# Shaping a minibinder to a BrnT family toxin

A phenylalanine sat on a strand of our target, a BrnT family toxin from Pseudomonadota. Around it lay a varied site, with an exposed strand edge on one side and a helix rich in aromatic and charged residues on the other.

The target sequence was: MKIEYDQNKREKTLLERGIDFARASEIFAGMHFTAEDCRQDYGEIRKITVGKLDARIVVMVWTPRGNGRRIISMRKANEREIKRFEKYLG

The starting design, a minibinder of 67 residues, was: QKKKEKKKKMAMMLAILEILSEEIEDEEEKEEIFSYIEKLKKNPSLDAIKEFFNKIGFNPESISFSQ

Predicted starting complex, target first:
């Protein structure tokens, strides 16, 4: 699976949050759930995936790109989200 | 057995709904959504939960779970 992203946004997210878009395939390979985001007409399909990276729960927004996936944003789950995810999938 | 499975599904969908609602950027909209989610928790039903997914712009039938 090919992972794509905006280089500047990857670097900013890595600097500010310690999370690297380039590691998205690790999140997809583990336990996760995905839902389609229909809130707006983005001109493309938008999806939100909740999974794990380095034993931390992360929330990732992405869109399909042919055989690959373009990462739009990634953040750590807050404490409330962690408790819900662990209770469910834990 | 069916009742236990339905209750578990409702709990899962509510947790997913709360996580997805954190992605909403408008703070006023987000506060209204979380207030309604608290009402759903008090008297949950699958139909009400699915309807609210659609209302906030997420397709409840698109939810996938992978390991």
């Amino acid at each position: 699976m090919k992972i794509e992203y905006d280089q500047n946004k990857r670097e900013k997210t890595l600097l500010e949050r310690g999370i690297d878009f380039a590691r998205a395939s690790e999140i997809f390979a583990g336990m996760h759930f995905t839902a389609e985001d229909c809130r707006q007409d983005y001109g493309e399909i938008r999806k939100i995936t909740v999974g794990k990276l380095d034993a931390r729960i992360v929330v990732m927004v992405w869109t399909p790109r042919g055989n690959g996936r373009r990462i739009i944003s990634m953040r750590k789950a807050n404490e409330r989200e962690i408790k819900r995810f662990e209770k469910y999938l834990g | 057995q069916k009742k236990k499975e339905k209750k578990k599904k409702m709990a899962m969908m509510l947790a997913i709904l709360e996580i997805l609602s954190e992605e909403i950027e408008d703070e006023e909209e987000k506060e209204e959504i979380f207030s309604y989610i608290e009402k759903l928790k008090k008297n949950p039903s699958l139909d009400a939960i699915k309807e609210f997914f659609n209302k906030i712009g997420f397709n409840p039938e698109s939810i996938s779970f992978s390991q």

Every structure and outcome here was computed, and none has been tested at the bench. Mutations were always made in the binder, and we will compare each mutant with the best design up to that point, the parent sequence.

## The first helix and its neighbours

The first mutant combined E23R, F34R, I56V and F58L, and in the prediction this seemed to hurt. The mutant could not be placed reliably on the target. In the parent, binder Glu23 had formed a salt bridge with target Arg75, and binder Phe58 had rested against target Asp37, Arg39 and Ile48. Binder Phe34 and Ile56 had only grazed the surface. Putting an arginine opposite an arginine was a plausible problem, but no mutation could be blamed alone, and we kept the parent.

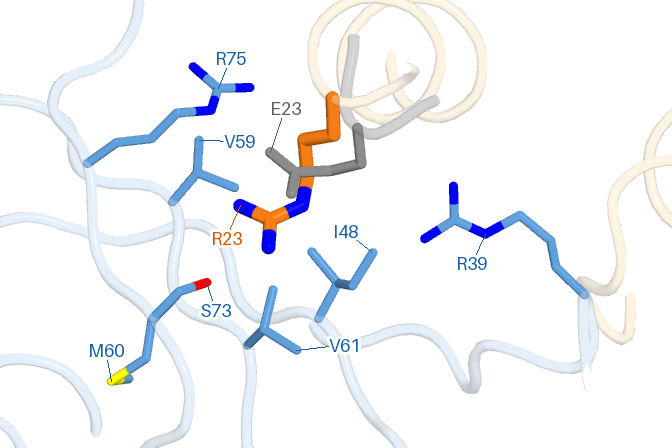
E23R near target Arg39 and Arg75, with the mutant laid onto the parent's pose, the old side chain in gray, the new one in orange and target residues in blue. Throughout, dashed lines are the polar contacts of just the one model drawn; a bond that most other predictions lack is treated as absent in the text.

Given A11G, the model expected essentially unaltered binding. Binder Ala11, in the first helix, had brushed target Tyr88, and the glycine made a backbone hydrogen bond to it. That brought no clear advantage, so the alanine stayed.

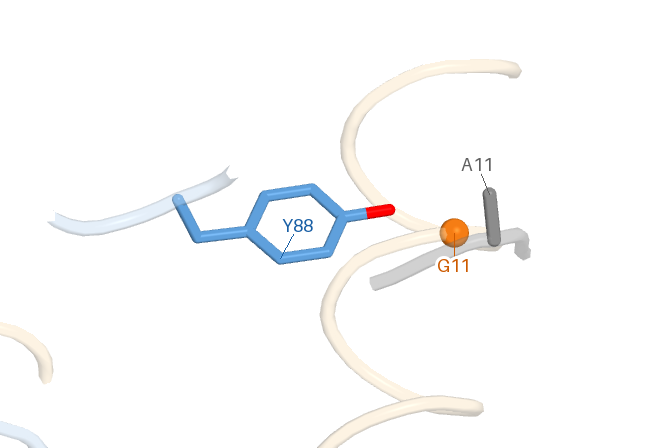
A11G beside target Tyr88.

For E18D, little effect on affinity was expected. The shorter aspartate preserved both the packing and the salt bridge with target Arg84, suggesting that either acid could serve. Nearby, binder Ile19 traded target Phe33 for Phe85, and binder Phe65 reached target Met31. The parent was retained.

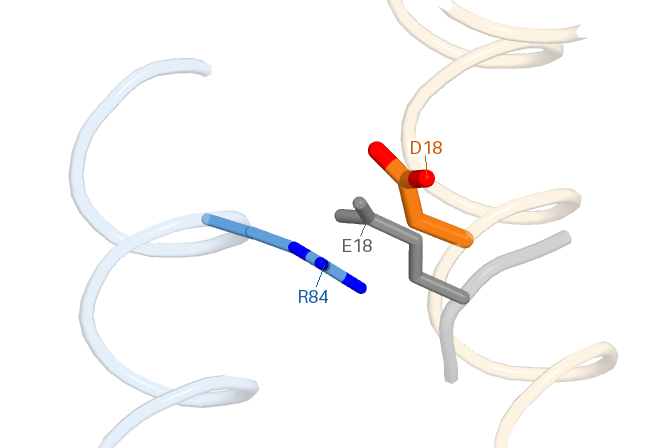
E18D beside target Arg84.

The likely effect of L14F, as modelled, was binding neither stronger nor weaker. Neither side chain at this first-helix position had lasting contact with the target, so the ring presumably had nothing to offer. Binder Ile19 again picked up target Phe85, and again we kept the parent.

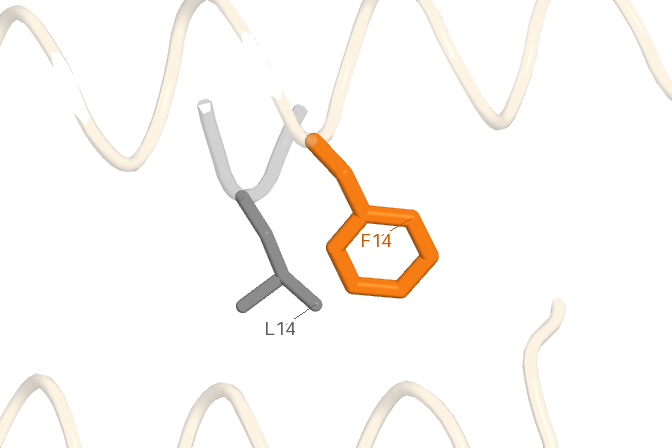
L14F, with no target residue close enough to be drawn.

## The tail, the strand and the helix face

The predicted outcome for Q67Y, against the parent, was a wash. At the binder's last position, tyrosine lay against target Met31 just as glutamine had. It found no new partner and was not adopted.

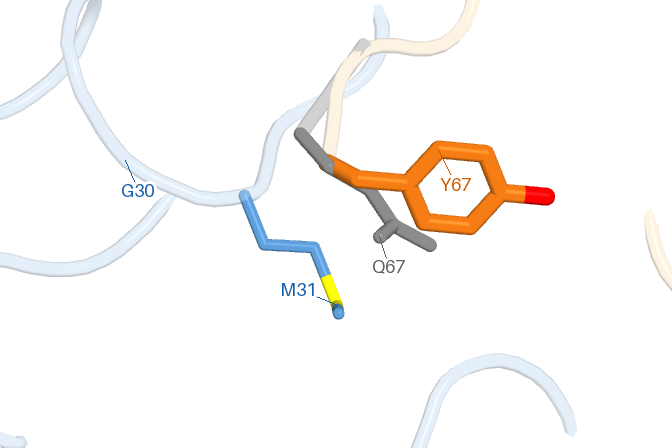
Q67Y near target Gly30 and Met31.

Taken together, A11M, E18D, I63V and S64F left predicted affinity about where it was. Binder residue 11 still only skimmed target Tyr88, and residue 18 kept its salt bridge to target Arg84. On the binder's strand, residue 63 stayed in light contact with target Thr34 and Ala35, while residue 64 kept its backbone hydrogen bond to Thr34. The first helix gained contacts with target Phe33 and Phe85 but gave up others with Phe33 and Tyr88. The parent stood.

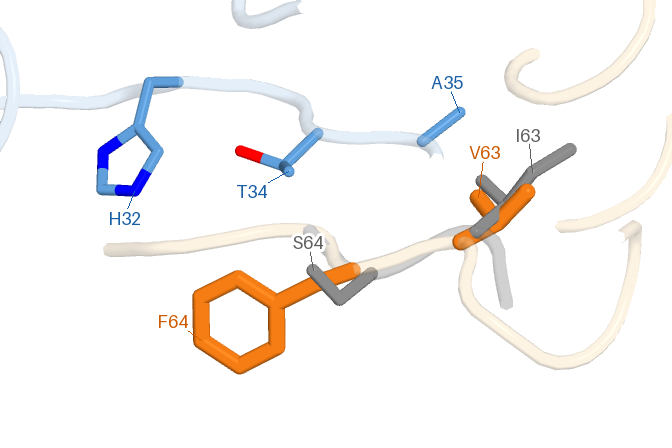
S64F and I63V alongside target His32, Thr34 and Ala35.

Next came I19W, F34R, I63A and F65L, which in the prediction seemed to help. Binder Ile19 had lain against target Phe33 and Glu81. The tryptophan reached a hydrophobic pocket formed by target Ile48, Val50, Val59 and Phe85, leaned on Arg84 and Glu81, and hydrogen bonded to Glu81. A large ring system with a polar NH suits such a greasy hollow with a charged rim.

The other new side chains did little directly. Binder Arg34 had no lasting contact, Ala63 was barely in reach of target His32 and Phe33, and Leu65 made only glancing contacts where phenylalanine had rested on target Leu89. The whole pose shifted, bringing binder Lys8 onto target Tyr88, and binder Met12 and Ala15 onto target Phe85. Some contacts went, including the salt bridge from binder Glu23 to target Arg75. Tryptophan was the most tempting explanation, though this mutant could not isolate it. All four mutations entered the parent sequence.

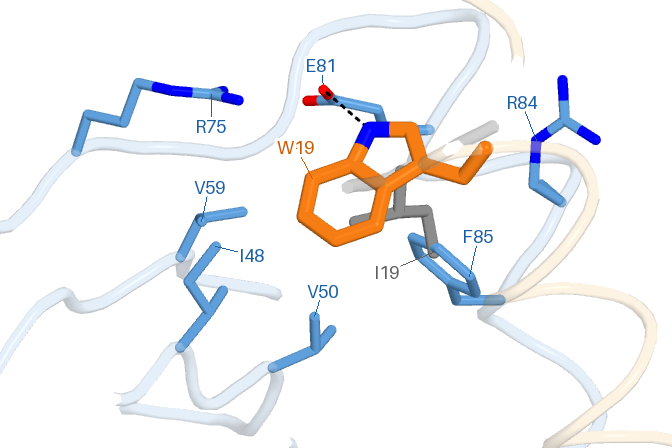
I19W among target Ile48, Val50, Val59, Glu81, Arg84 and Phe85.

## The loop and the strand edge

Given G57A, the model expected greatly diminished binding, and it found no dependable placement for the binder. Binder Gly57, in the loop before the strand, had made backbone hydrogen bonds with target Cys38 and Arg39. Glycine can adopt backbone angles and fit spaces that other residues cannot, so even a methyl group may have spoiled this approach. We kept the glycine.

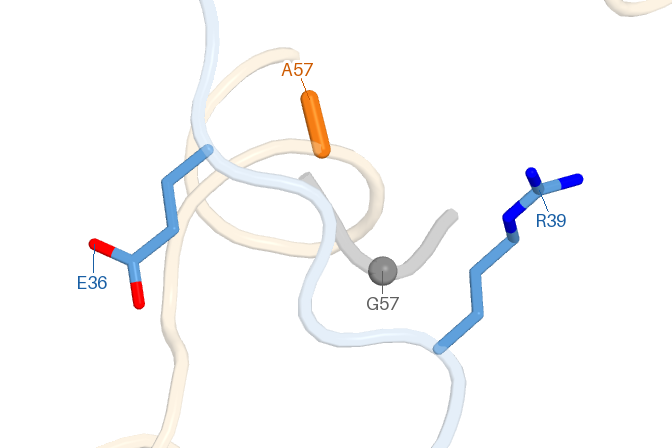
G57A near target Glu36 and Arg39, with the mutant laid onto the parent's pose.

The expected effect of K8Y, M13A, G57L and E61R on affinity was severely detrimental. Again the binding mode was uncertain. In the parent, binder Lys8 had touched target Tyr88, and binder Met13 had touched target Phe33. Binder Glu61 had paired with the backbone of target Thr34 and formed a salt bridge with target Lys47, which an arginine could not replace. Given the alanine result, losing Gly57 might have been enough by itself. The mutant was discarded.

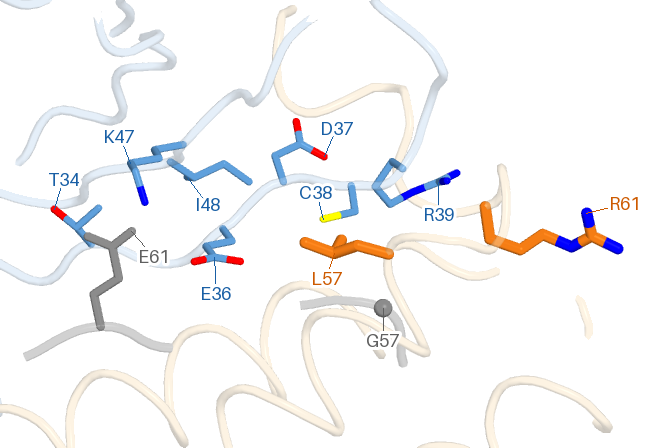
G57L and E61R near target Thr34, Cys38, Arg39 and Lys47.

The predicted effect of E18S, W19Y, F53H and P60A was much weaker binding, and no trustworthy complex emerged. The mutant removed the acid facing target Arg84, put a smaller ring at the pocket position, and replaced binder Phe53 and Pro60, which had both pressed against target Phe33. Any of these could have mattered, and none was carried forward.

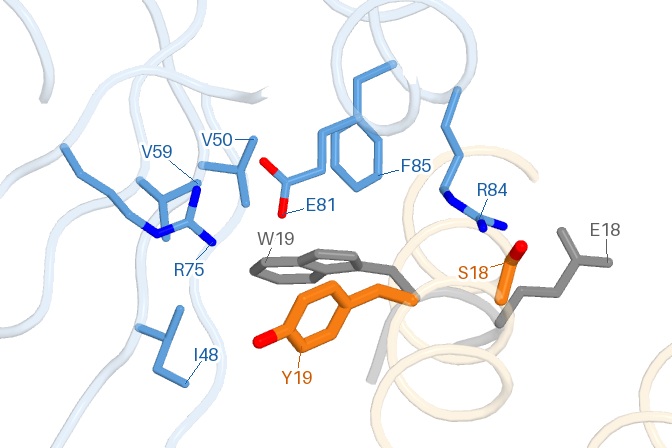
W19Y and E18S near target Val50, Glu81, Arg84 and Phe85, with the mutant laid onto the parent's pose.

The predicted outcome for S64V, against the parent, was a gain. Since the shift in pose, binder Ser64 had formed a backbone hydrogen bond with target His32. Valine kept it and added packing against target Met31 and His32. Binder Ser62 also paired with the backbone of target Thr34, and binder Met12 reached target Phe33, although binder Glu23 lost a salt bridge to target Arg39.

Valine's branched side chain favors strands, so it may have steadied the pairing. Hydrophobic bulk alone was a less convincing explanation, since phenylalanine here had brought no gain, albeit with other mutations and in the earlier pose. S64V joined the parent sequence.

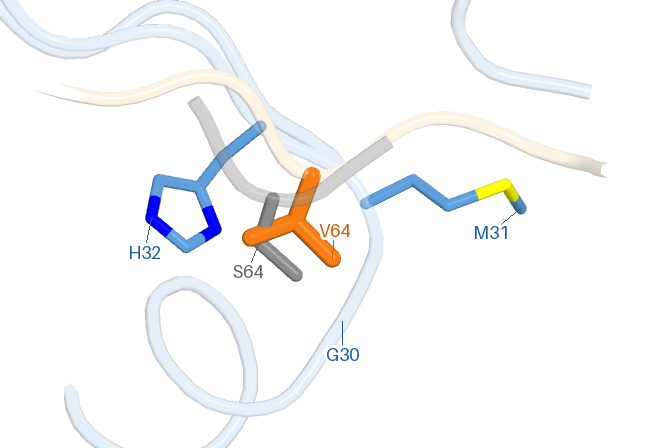
S64V beside target Gly30, Met31 and His32.

## Around the target's aromatic residues

Together, M13I, I16V, F53L and S62R sharply weakened predicted affinity, leaving the binder's position unresolved. Binder Met13, Ile16 and Phe53 had all surrounded target Phe33, with Ile16 also reaching target Val50 and Phe85. Binder Ser62 had contributed to the strand pairing. The replacements around Phe33 were all hydrophobic, which hinted that shape mattered too, though the new arginine could equally have been responsible. The parent stayed.

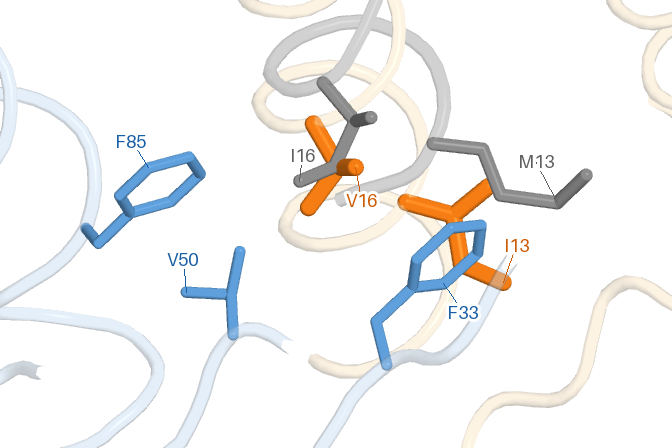
I16V and M13I near target Phe33, Val50 and Phe85.

In the prediction, M12A seemed to hurt badly. Binder Met12 had stretched across target Phe33, Phe85, Tyr88 and Leu89, whereas alanine reached only Tyr88. Binder Val64 also lost its backbone bond to target His32, and the return of the salt bridge from binder Glu23 to target Arg39 did not compensate. The long, flexible methionine apparently filled the space between the target's strand and helix, and we kept it.

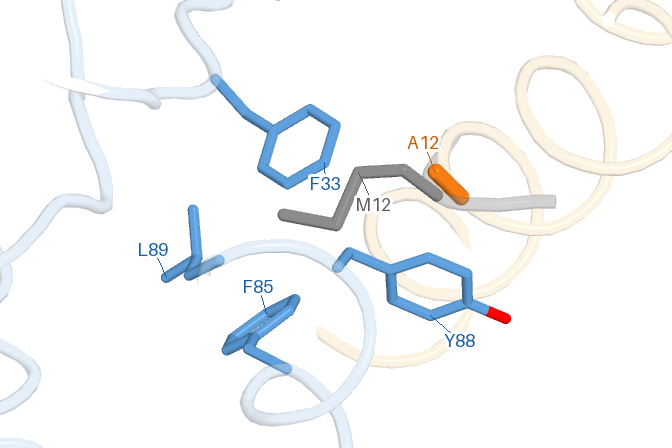
M12A among target Phe33, Phe85, Tyr88 and Leu89.

Given A11G, now on the updated parent, the model expected improved binding. Binder Ala11 had come to rest against target Tyr88, and glycine replaced that contact with a backbone hydrogen bond. Binder Met12 additionally reached target Val50, and binder Glu23 regained target Arg39.

Recall that the same mutation had made the same hydrogen bond earlier without benefit, so that bond alone could not explain the gain. Perhaps removing the methyl group let the helix settle closer only in the shifted pose. A11G was carried forward.

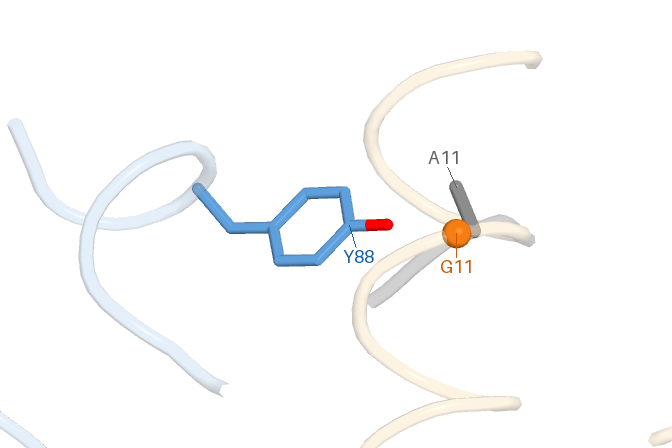
A11G on the updated parent, beside target Tyr88.

## The two ends of the binder's strand

The expected effect of F58P on affinity was strongly detrimental, and the model could not settle on a complex. Binder Phe58 had lain against target Asp37 and Arg39, right after Gly57. Proline removed the aromatic ring and constrained the backbone, and either change could have disturbed the start of the strand. Phenylalanine remained.

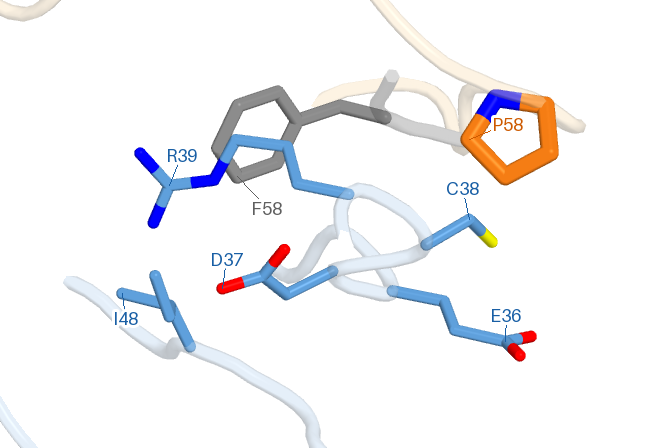
F58P near target Asp37, Cys38 and Arg39, with the mutant laid onto the parent's pose.

The likely effect of S66H was no real change in computed binding strength. Both serine and histidine, out in the binder's tail, only brushed target Met31. There was apparently little to gain here, and the parent was unchanged.

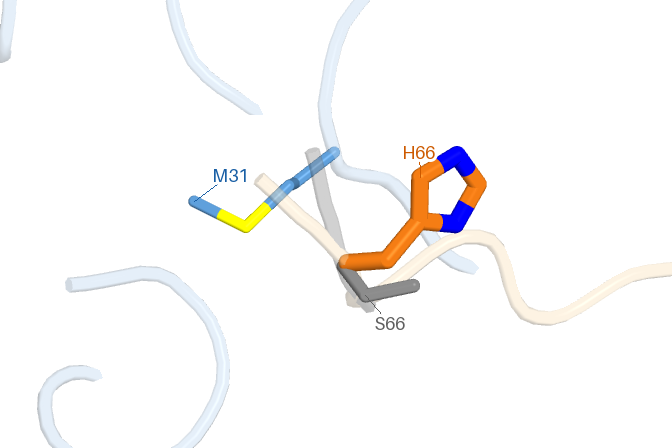
S66H near target Met31.

## The helix against the hydrophobic patch

The predicted outcome for I16H, against the parent, was a heavy loss. Histidine touched the same target residues as isoleucine, namely Phe33, Val50 and Phe85, and binder Met12 merely lost target Val50. The contacts alone hardly explained so large an effect. Burying a polar ring among nonpolar side chains was probably costly, and we kept Ile16.

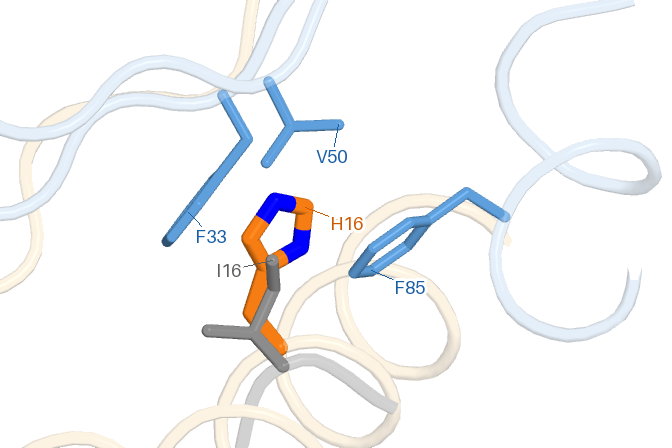
I16H among target Phe33, Val50 and Phe85.

On its own, W19V greatly weakened predicted affinity. Valine still touched target Val50, Val59, Glu81 and Phe85, but it lost Ile48, Arg84 and the hydrogen bond to Glu81. Binder Gly11 lost its bond to target Tyr88, and binder Glu22 its salt bridge to target Arg84. Although binder Glu23 found target Arg75, binder Arg34 and Lys41 drew near the like charges of target Arg80 and Arg84. This mutation isolated the tryptophan's importance, suggesting that it both filled the pocket and held the helix in position. It stayed.

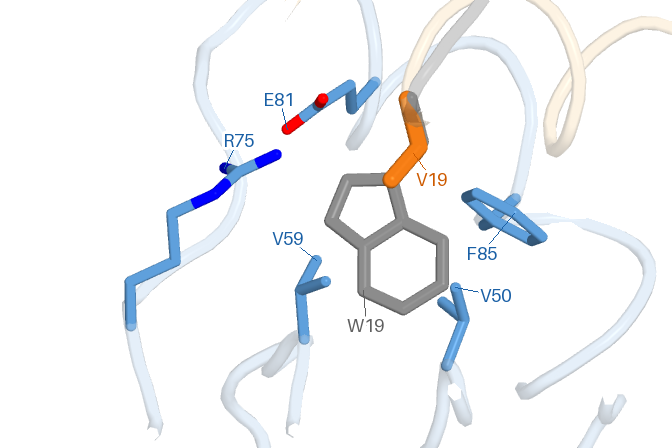
W19V near target Val50, Val59, Glu81 and Phe85, with the parent laid onto the mutant's pose.

The combination of I16M, W19V, E22A and V64S seemed, in the prediction, to hurt badly. Binder Met16 extended to target Ile48, but Val19 again made a reduced set of pocket contacts. Binder Ala22 gave up the salt bridges to target Arg80 and Arg84, while binder Glu18 picked up Arg80. Binder Ser64 kept its contacts with target His32, but binder Gly11 and Met12 both lost contacts. W19V alone had caused a large predicted loss, so we could conclude only that the other mutations did not rescue it. The parent stood.

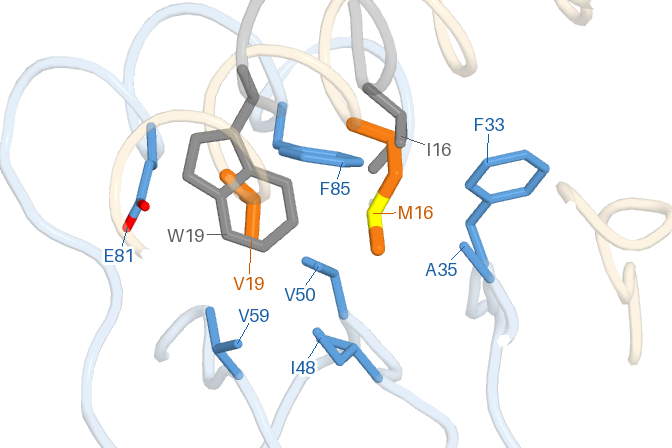
W19V and I16M among target Phe33, Ile48, Val50, Val59, Glu81 and Phe85.

## The interface as a whole

The best design carried A11G, I19W, F34R, I63A, S64V and F65L. It was predicted to bind far better than the starting design, and its interface was modelled with confidence.

Its sequence was: QKKKEKKKKMGMMLAILEWLSEEIEDEEEKEEIRSYIEKLKKNPSLDAIKEFFNKIGFNPESAVLSQ

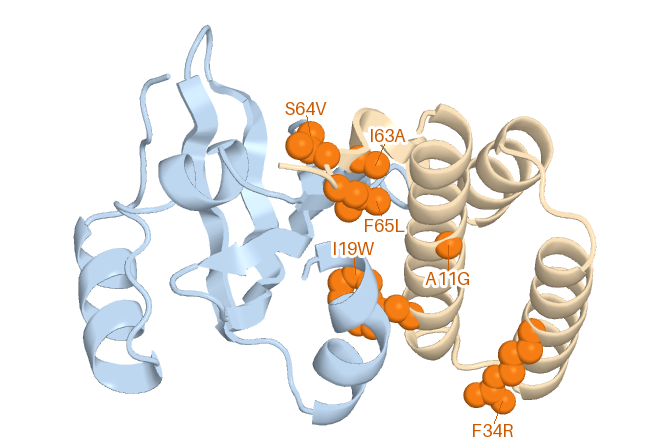
The whole final complex, with the target in pale blue, the binder in pale orange and the side chains that differ from the start as orange spheres.

So what did this target want? The predictions favored a helix with well-fitted hydrophobic side chains: tryptophan at binder position 19 for the pocket beside target Glu81, methionine at 12 to span target Phe33, Phe85, Tyr88 and Leu89, and isoleucine at 16 between them. In that pose they preferred glycine at 11, against target Tyr88. Binder Met13, Phe53 and Pro60 completed the cover over target Phe33, and acids at binder positions 18, 22, 23 and 61 faced target Arg84, Arg80, Arg39 and Lys47, although the individual value of these contacts was not established.

The predictions also favored backbone pairing along the target's edge from His32 to Arg39, with binder Gly57 and Phe58 at one end and the strand-friendly Val64 at the other. Binder positions 14, 66 and 67 tolerated the substitutions tried but offered no gain. What the predictions warned against was shrinking residue 12 or 19, burying a polar group at 16, adding a side chain at 57, or placing proline at 58.